Interviewer: The target is a NusG-like N-terminal domain-containing protein from Acidobacteriota.

Target sequence: MLIALDDPRLIWLLLRTKPKQETAVVQALAARDVPAYCPRILEPRWHLRAPRGPVPLFPSYVFAQCVVKERFAAVRYCSGVSGIVRFGEALAAVEDEFVFSLREREGERGYVVIAEARRAPSKGSRVRVVHGPLHGLEGVVTQYLPAKDRVRLLLTMVCGVRNVEVDARHIHCA

Starting minibinder: MSNQEKILEIFKEGRAEEFVHQGKAMREYADSPEEAKESIADLAKRFLELFMLLGASEEEARELLRKAYEKLEKE

Predicted structure:
């Protein structure tokens, strides 16, 4: 078998799992000393049979962190893993900052909540930037800075989820 | 397109599939067709926000939702 990569760095891979096996895959990888992460989201219960708690934010996907040349087979052929995502010949390497931003968005509670727009910019409010270079982007208020009348936002961007600081007058409830 | 952008596209497609899956369940378990429609409308509002959280523009998110809704209606 060819050794595909000799990169010595610890990188995040994106795994495809069998349906509804995300938690089992995370546990199986942890048992093999491979850190794994499945971000979760809490959605309102719409029915008695709907899940009562957080569900995978990205169904059938798990992030796994490893040195590929050493652990590829252990990850790829782990029970419940149906594949490792690639773009062409390259593995889909997930940026560390993207994984970190997802964990930050989960906060102490350990899952993402979709925030509703609110009156004043309070923590957790969903807003849209309506002026400046970030115009059109939406995010969640992480902190209001009243002395400066500025707001820190967690924005979803193409490059990942990022914290930014903007003028409070340049946001509207979304 | 960067690798992160391609990953986000995968996630948007997955959430669109999840919308269809949950919509089918709502039709199956609702007490009436009116209740199912209300539940699906509420689901659509949340998925619109979720698509935009994943980096979609409002226009793209509405198009993703429209396509998912059409698939749900066919099934």
């Amino acid at each position: 078998m060819l050794i595909a990569l000799d990169d010595p760095r610890l990188i995040w891979l994106l795994l495809r799992t069998k349906p509804k096996q995300e938690t089992a895959v995370v546990q199986a990888l942890a048992a093999r000393d491979v850190p794994a992460y499945c971000p979760r989201i809490l959605e309102p219960r719409w029915h008695l049979r709907a899940p009562r708690g957080p569900v995978p934010l990205f169904p059938s996907y798990v992030f796994a962190q490893c040195v590929v040349k050493e652990r590829f087979a252990a990850v790829r052929y782990c029970s419940g893993v149906s594949g490792i995502v690639r773009f062409g010949e390259a593995l889909a390497a997930v940026e560390d900052e993207f994984v970190f931003s997802l964990r930050e968005r989960e906060g102490e509670r350990g899952y993402v909540v979709i925030a509703e727009a609110r009156r004043a910019p309070s923590k957790g409010s969903r807003v849209r930037v309506v002026h400046g270079p970030l115009h059109g982007l939406e995010g969640v208020v992480t902190q209001y800075l009243p002395a400066k009348d500025r707001v820190r936002l967690l924005l979803t961007m193409v490059c990942g989820v990022r914290n930014v600081e903007v003028d409070a007058r340049h946001i509207h409830c979304a | 397109m960067s690798n992160q952008e391609k990953i986000l596209e995968i996630f948007k497609e997955g959430r669109a599939e999840e919308f269809v899956h949950q919509g089918k369940a709502m039709r199956e378990y609702a007490d009436s067709p009116e209740e199912a429609k209300e539940s699906i409308a509420d689901l659509a509002k949340r998925f619109l926000e979720l698509f935009m959280l994943l980096g979609a523009s409002e226009e793209e998110a509405r198009e993703l939702l429209r396509k998912a809704y059409e698939k749900l209606e066919k099934e």

Designer: Every structure and outcome here is a model's prediction, untested by experiment.

Interviewer: Consider L8F with F11R, in the binder's first helix. Do they raise, lower or preserve binding?

Designer: They lower predicted binding sharply, leaving no reliable pose. Originally, Leu8 touches the target's Phe98, and Phe11 sits among its Leu14, Phe58, Tyr61, Phe63 and Phe98. Burying arginine's charge there is probably costly, though Phe8 may also crowd the site.

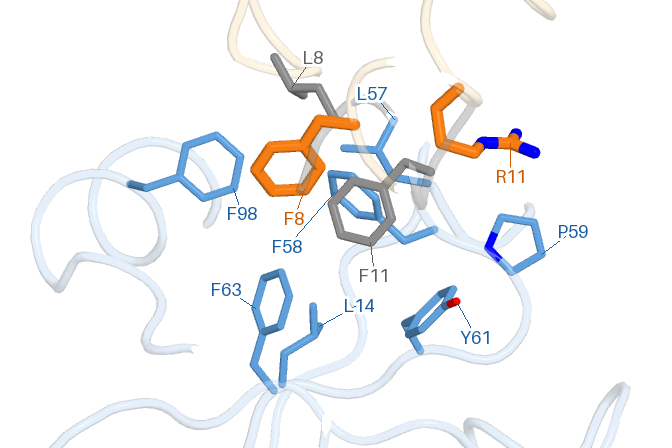
L8F and F11R near the target's Phe58, Tyr61 and Phe98, with old side chains gray, new ones orange and target residues blue. Only one of the repeated predictions is pictured each time, with dashes for its possible hydrogen bonds; the text goes by what most predictions agree on, which may be fewer bonds.

Interviewer: Does L43M, in the second helix, damage the interface?

Designer: No, it likely benefits binding. Leu43 has no consistent contact, whereas Met43 rests against the target's Trp46. Methionine's longer, flexible chain plausibly reaches the ring more easily. This becomes the running best.

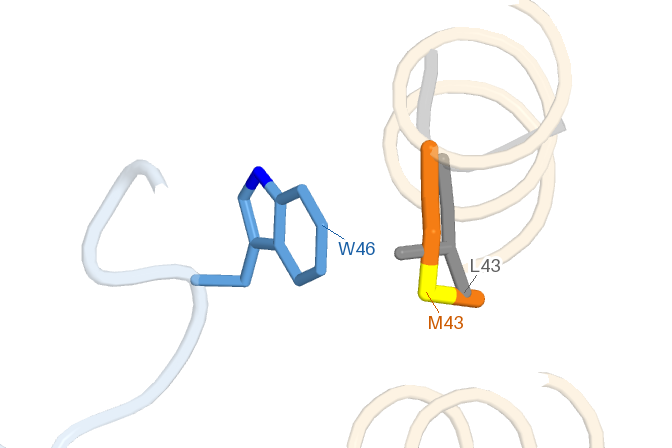
L43M beside the target's Trp46, with the old binder overlaid on the new pose.

Interviewer: Would Q4K with I7M be worth keeping?

Designer: No, predicted binding declines. Lys4 forms a salt bridge with the target's Glu95, but loses Gln4's hydrogen bond to that residue's backbone and its contact with Phe98. Met7 keeps Ile7's partners, the target's Leu14, Phe87, Ala92 and Val94. Either replacement could be responsible.

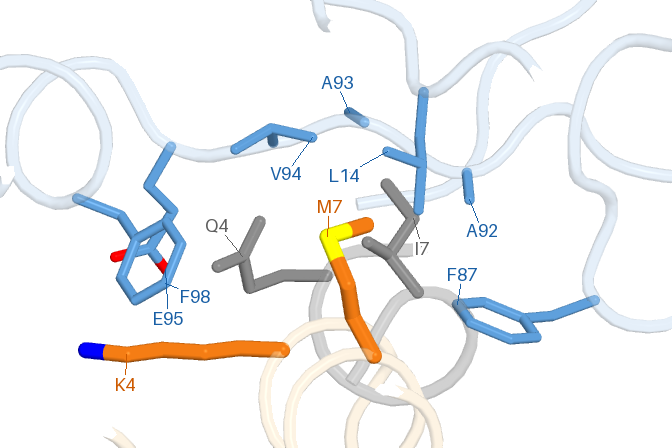
Q4K and I7M near the target's Phe87, Glu95 and Phe98.

Interviewer: In which direction do M43V and L54F push binding?

Designer: Downward, in the model. The shorter Val43 only grazes the target's Trp46, while Phe54 keeps Leu54's contact with the target's Phe58 and adds Leu57. Losing methionine's reach is a plausible cause, but the bulkier Phe54 may contribute.

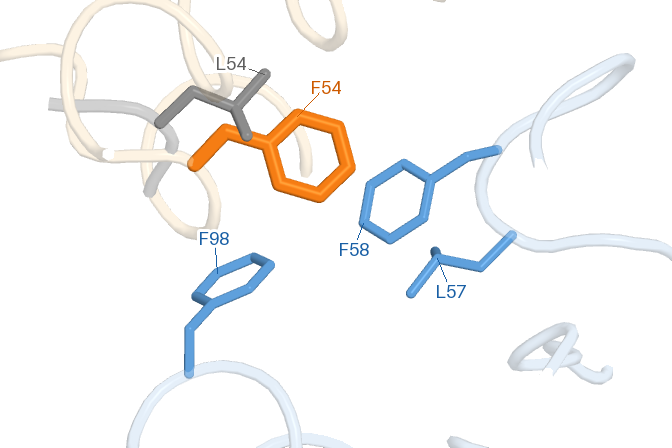
L54F beside the target's Leu57 and Phe58.

Interviewer: Classify K45Y as affinity-enhancing, affinity-reducing or neutral.

Designer: Strongly affinity-reducing, by prediction, with no dependable pose. The binder's Lys45, despite lying near the target's positive Arg118, forms a salt bridge with its Asp149 and a hydrogen bond with Tyr144. Tyrosine cannot supply that charge pairing, which may explain the loss.

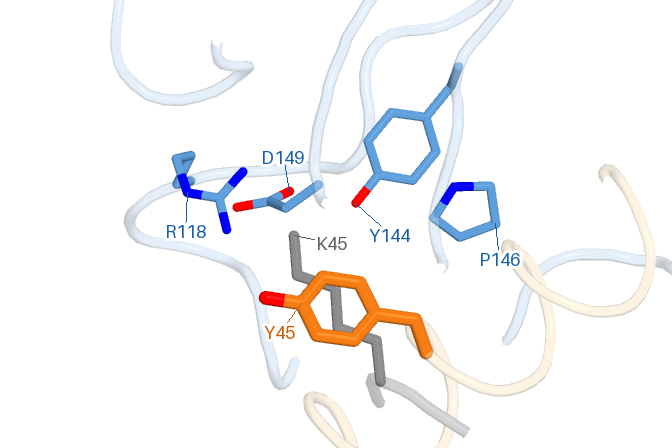
K45Y overlaid on the earlier pose, near the target's Arg118, Tyr144 and Asp149.

Interviewer: Does Q4Y raise, lower or preserve binding?

Designer: It lowers predicted binding, and the pose shifts. Tyr4 still touches the target's Phe98 but gives up Gln4's packing and backbone hydrogen bond with Glu95. A slim, neutral amide seems to fit better here.

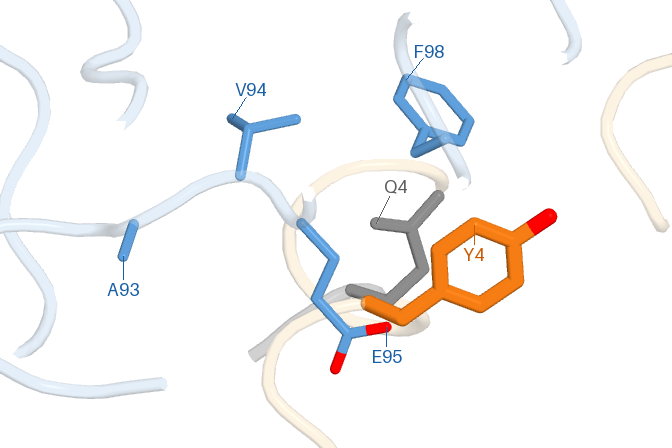
Q4Y near the target's Glu95 and Phe98.

Interviewer: Does R46F harm the interface?

Designer: No, binding likely improves. The binder's Arg46 lies against the target's Pro44 and Trp46. Phe46 keeps both and adds Ile41, Glu43 and Ile114, suggesting that an aromatic ring fills this largely nonpolar patch better than a charged chain. It joins Met43 in the running best.

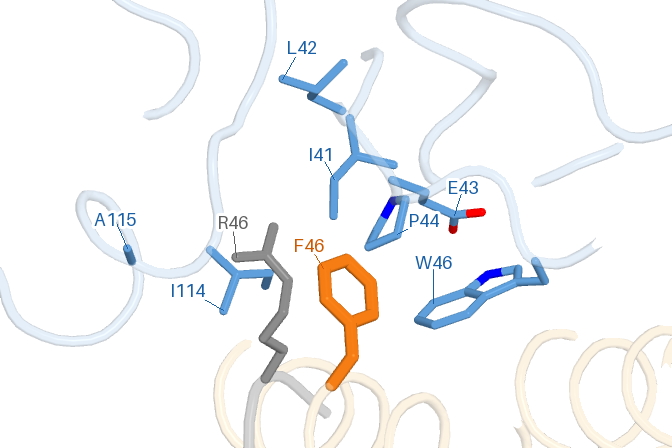
R46F among the target's Ile41, Pro44, Trp46 and Ile114.

Interviewer: Would I10S with R15A be worth adopting?

Designer: No, predicted binding falls steeply, and the model cannot place the binder confidently. Ile10 packs against the target's Tyr61 and Phe87. Arg15 makes a salt bridge with the target's Glu43 and hydrogen bonds to the backbone of Pro56 and Leu57. The small replacements presumably forfeit both packing and polar anchoring, in unknown shares.

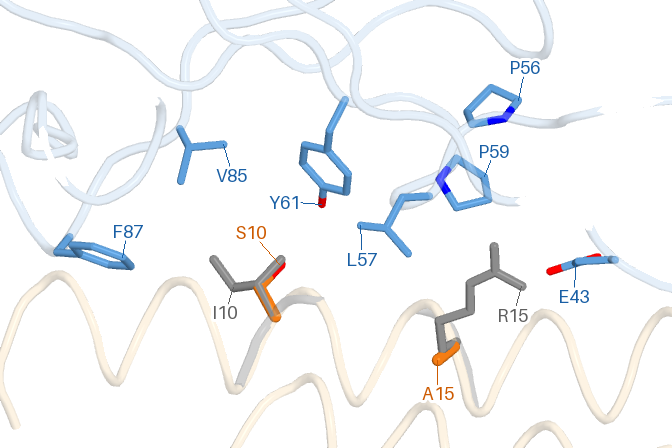
I10S and R15A overlaid on the earlier pose, near the target's Glu43, Tyr61 and Phe87.

Interviewer: Which way do K6L and L8Q move binding?

Designer: Far downward, the model predicts. Leu6 touches the target's Phe87 as Lys6 does, but Gln8 all but loses Leu8's contact with Phe98. The pose shifts, and the binder's Gln22, Ala25 and Tyr29 leave the target's His47. I suspect the polar Gln8, though its effect isn't isolated.

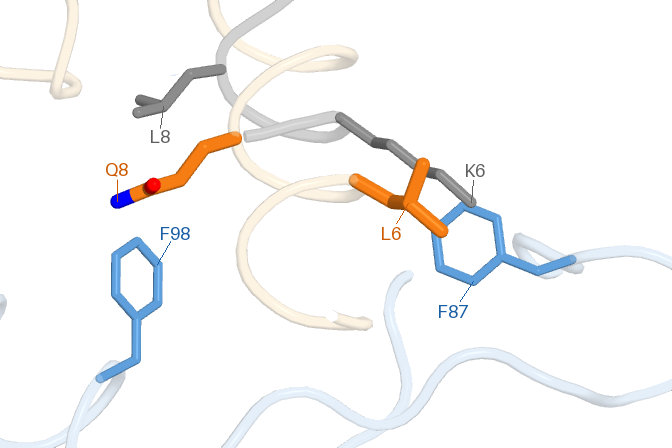
K6L and L8Q beside the target's Phe87 and Phe98.

Interviewer: How would you classify I7V?

Designer: As neutral for predicted affinity. Val7 retains Ile7's contacts with the target's Leu14, Phe87 and Ala92, and also meets Val94. A smaller branched hydrophobe apparently suffices, but the running best keeps isoleucine.

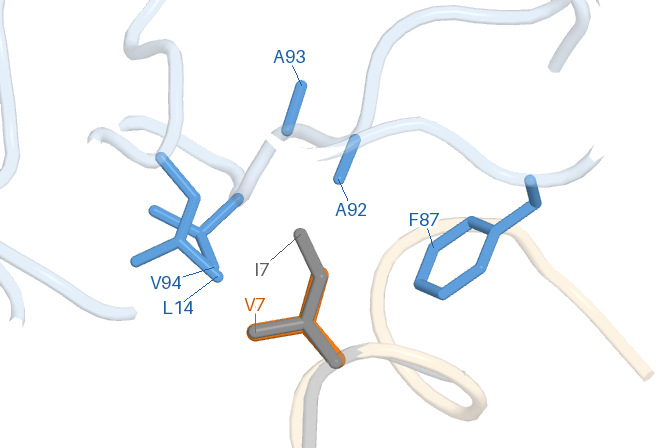
I7V near the target's Leu14, Phe87 and Val94, with the old binder overlaid on the new pose.

Interviewer: Consider M52I. Is binding raised, lowered or preserved?

Designer: Preserved, in the prediction. Neither side chain at this second-helix position touches the target consistently, so there is probably little to gain or lose. Met52 stays.

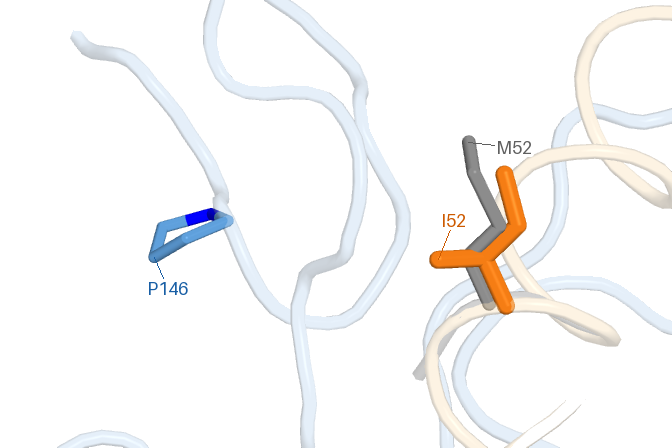
M52I with the target's Pro146.

Interviewer: Can you tell me whether N3E damages the interface?

Designer: Binding likely holds. Glu3 keeps Asn3's contact with the target's Phe87, and adds packing and a backbone hydrogen bond with its Met1. These bring no clear predicted benefit, so it isn't carried forward.

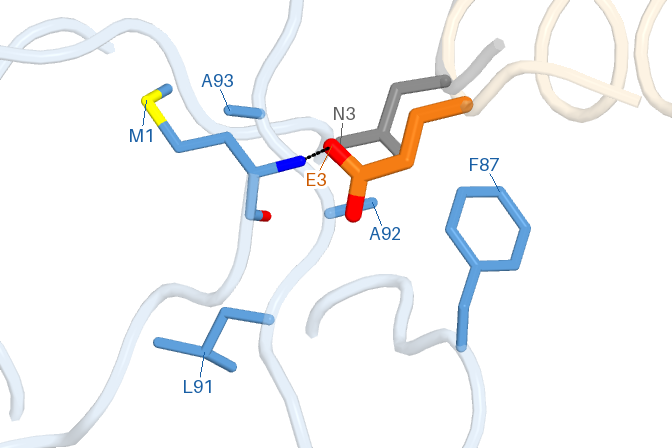
N3E near the target's Met1 and Phe87.

Interviewer: Would F11A be worth keeping?

Designer: Not especially; predicted binding barely changes. Of Phe11's hydrophobic partners on the target, Ala11 touches only Phe58. The binder's Ile7 picks up the target's Phe98, but the contacts don't fully explain this tolerance. The ring seems dispensable, although the running best retains it.

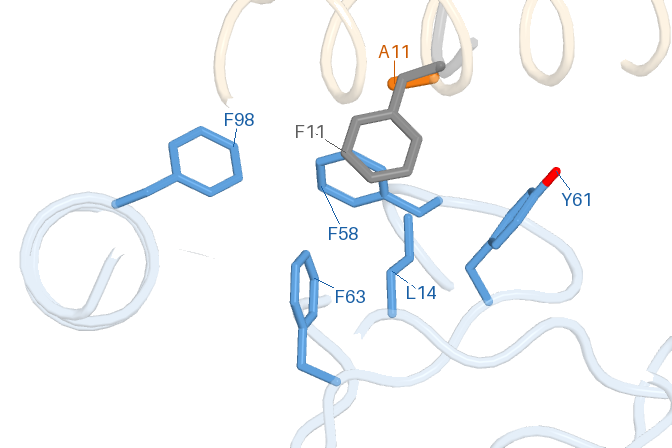
F11A among the target's Leu14, Phe58, Tyr61, Phe63 and Phe98.

Interviewer: In which direction do N3I and F11L push binding?

Designer: Upward, by prediction. Ile3 keeps Asn3's contact with the target's Phe87 and adds its Met1 and Leu2. Leu11 keeps Phe11's partners except Phe63. Extra nonpolar packing at the helix's start may help, as may leucine's fit, but I can't separate them. Both enter the running best.

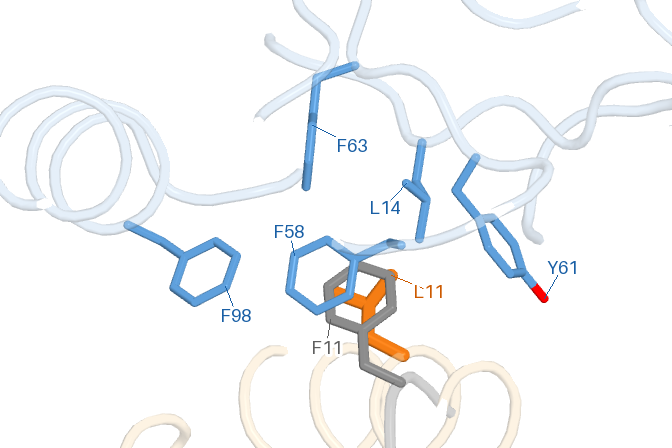
F11L among the target's Leu14, Phe58, Tyr61 and Phe98.

Interviewer: Are K6R and E49K together affinity-enhancing, affinity-reducing or neutral?

Designer: Neutral, as modelled, so neither is kept. Arg6 lies against the target's Phe87 as Lys6 does, and Lys49 against its Ile114 as Glu49 does. These contacts probably rely on the side chains' carbon stretches more than their charged tips.

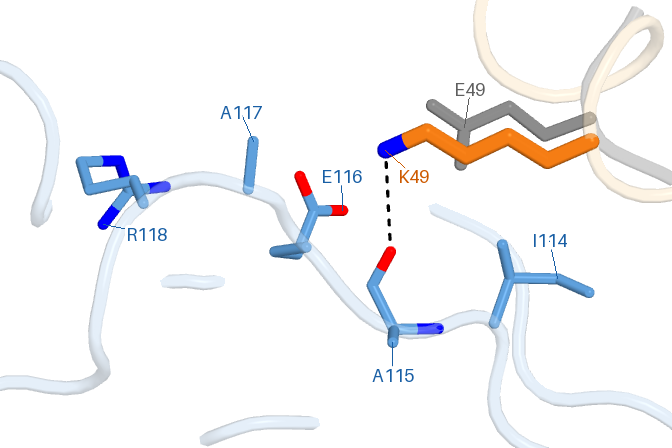
E49K near the target's Ile114 and Arg118.

Interviewer: Which design is best overall?

Designer: The one combining N3I, F11L, L43M and R46F. It has a confidently modelled interface and is predicted to bind far better than the starting design.

Final sequence: MSIQEKILEILKEGRAEEFVHQGKAMREYADSPEEAKESIADMAKFFLELFMLLGASEEEARELLRKAYEKLEKE

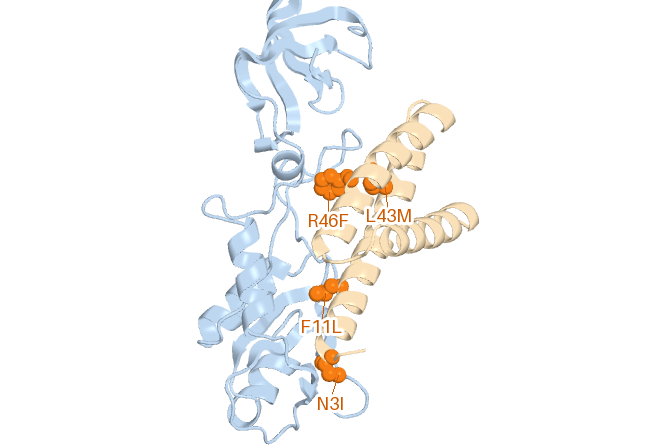
The final complex, with the target pale blue, the binder pale orange and side chains that differ from the start as orange spheres.

Interviewer: What does this target want from a binder?

Designer: The predictions favor nonpolar packing from both helices. On the first, Ile3, Ile7, Leu8, Ile10 and Leu11 cover the target's surface around Phe58, Tyr61, Phe87 and Phe98. Position 7 accepts valine, and position 11 needs no aromatic ring. On the second, the clearest single gains come from flexible Met43 against the target's Trp46 and aromatic Phe46 against its Ile41, Pro44, Trp46 and Ile114.

They also favor retaining the binder's polar anchors: Gln4 for the target's backbone at Glu95, Arg15 for its Glu43, and Lys45, which pairs with its Asp149 in an earlier pose. Binder positions 6, 49 and 52 tolerate some change.

The predictions argue against tyrosine at binder position 4 or 45. They also caution against polar or charged residues at 8, 10 and 11, and against shortening Arg15 or Met43, though that evidence comes only from paired replacements.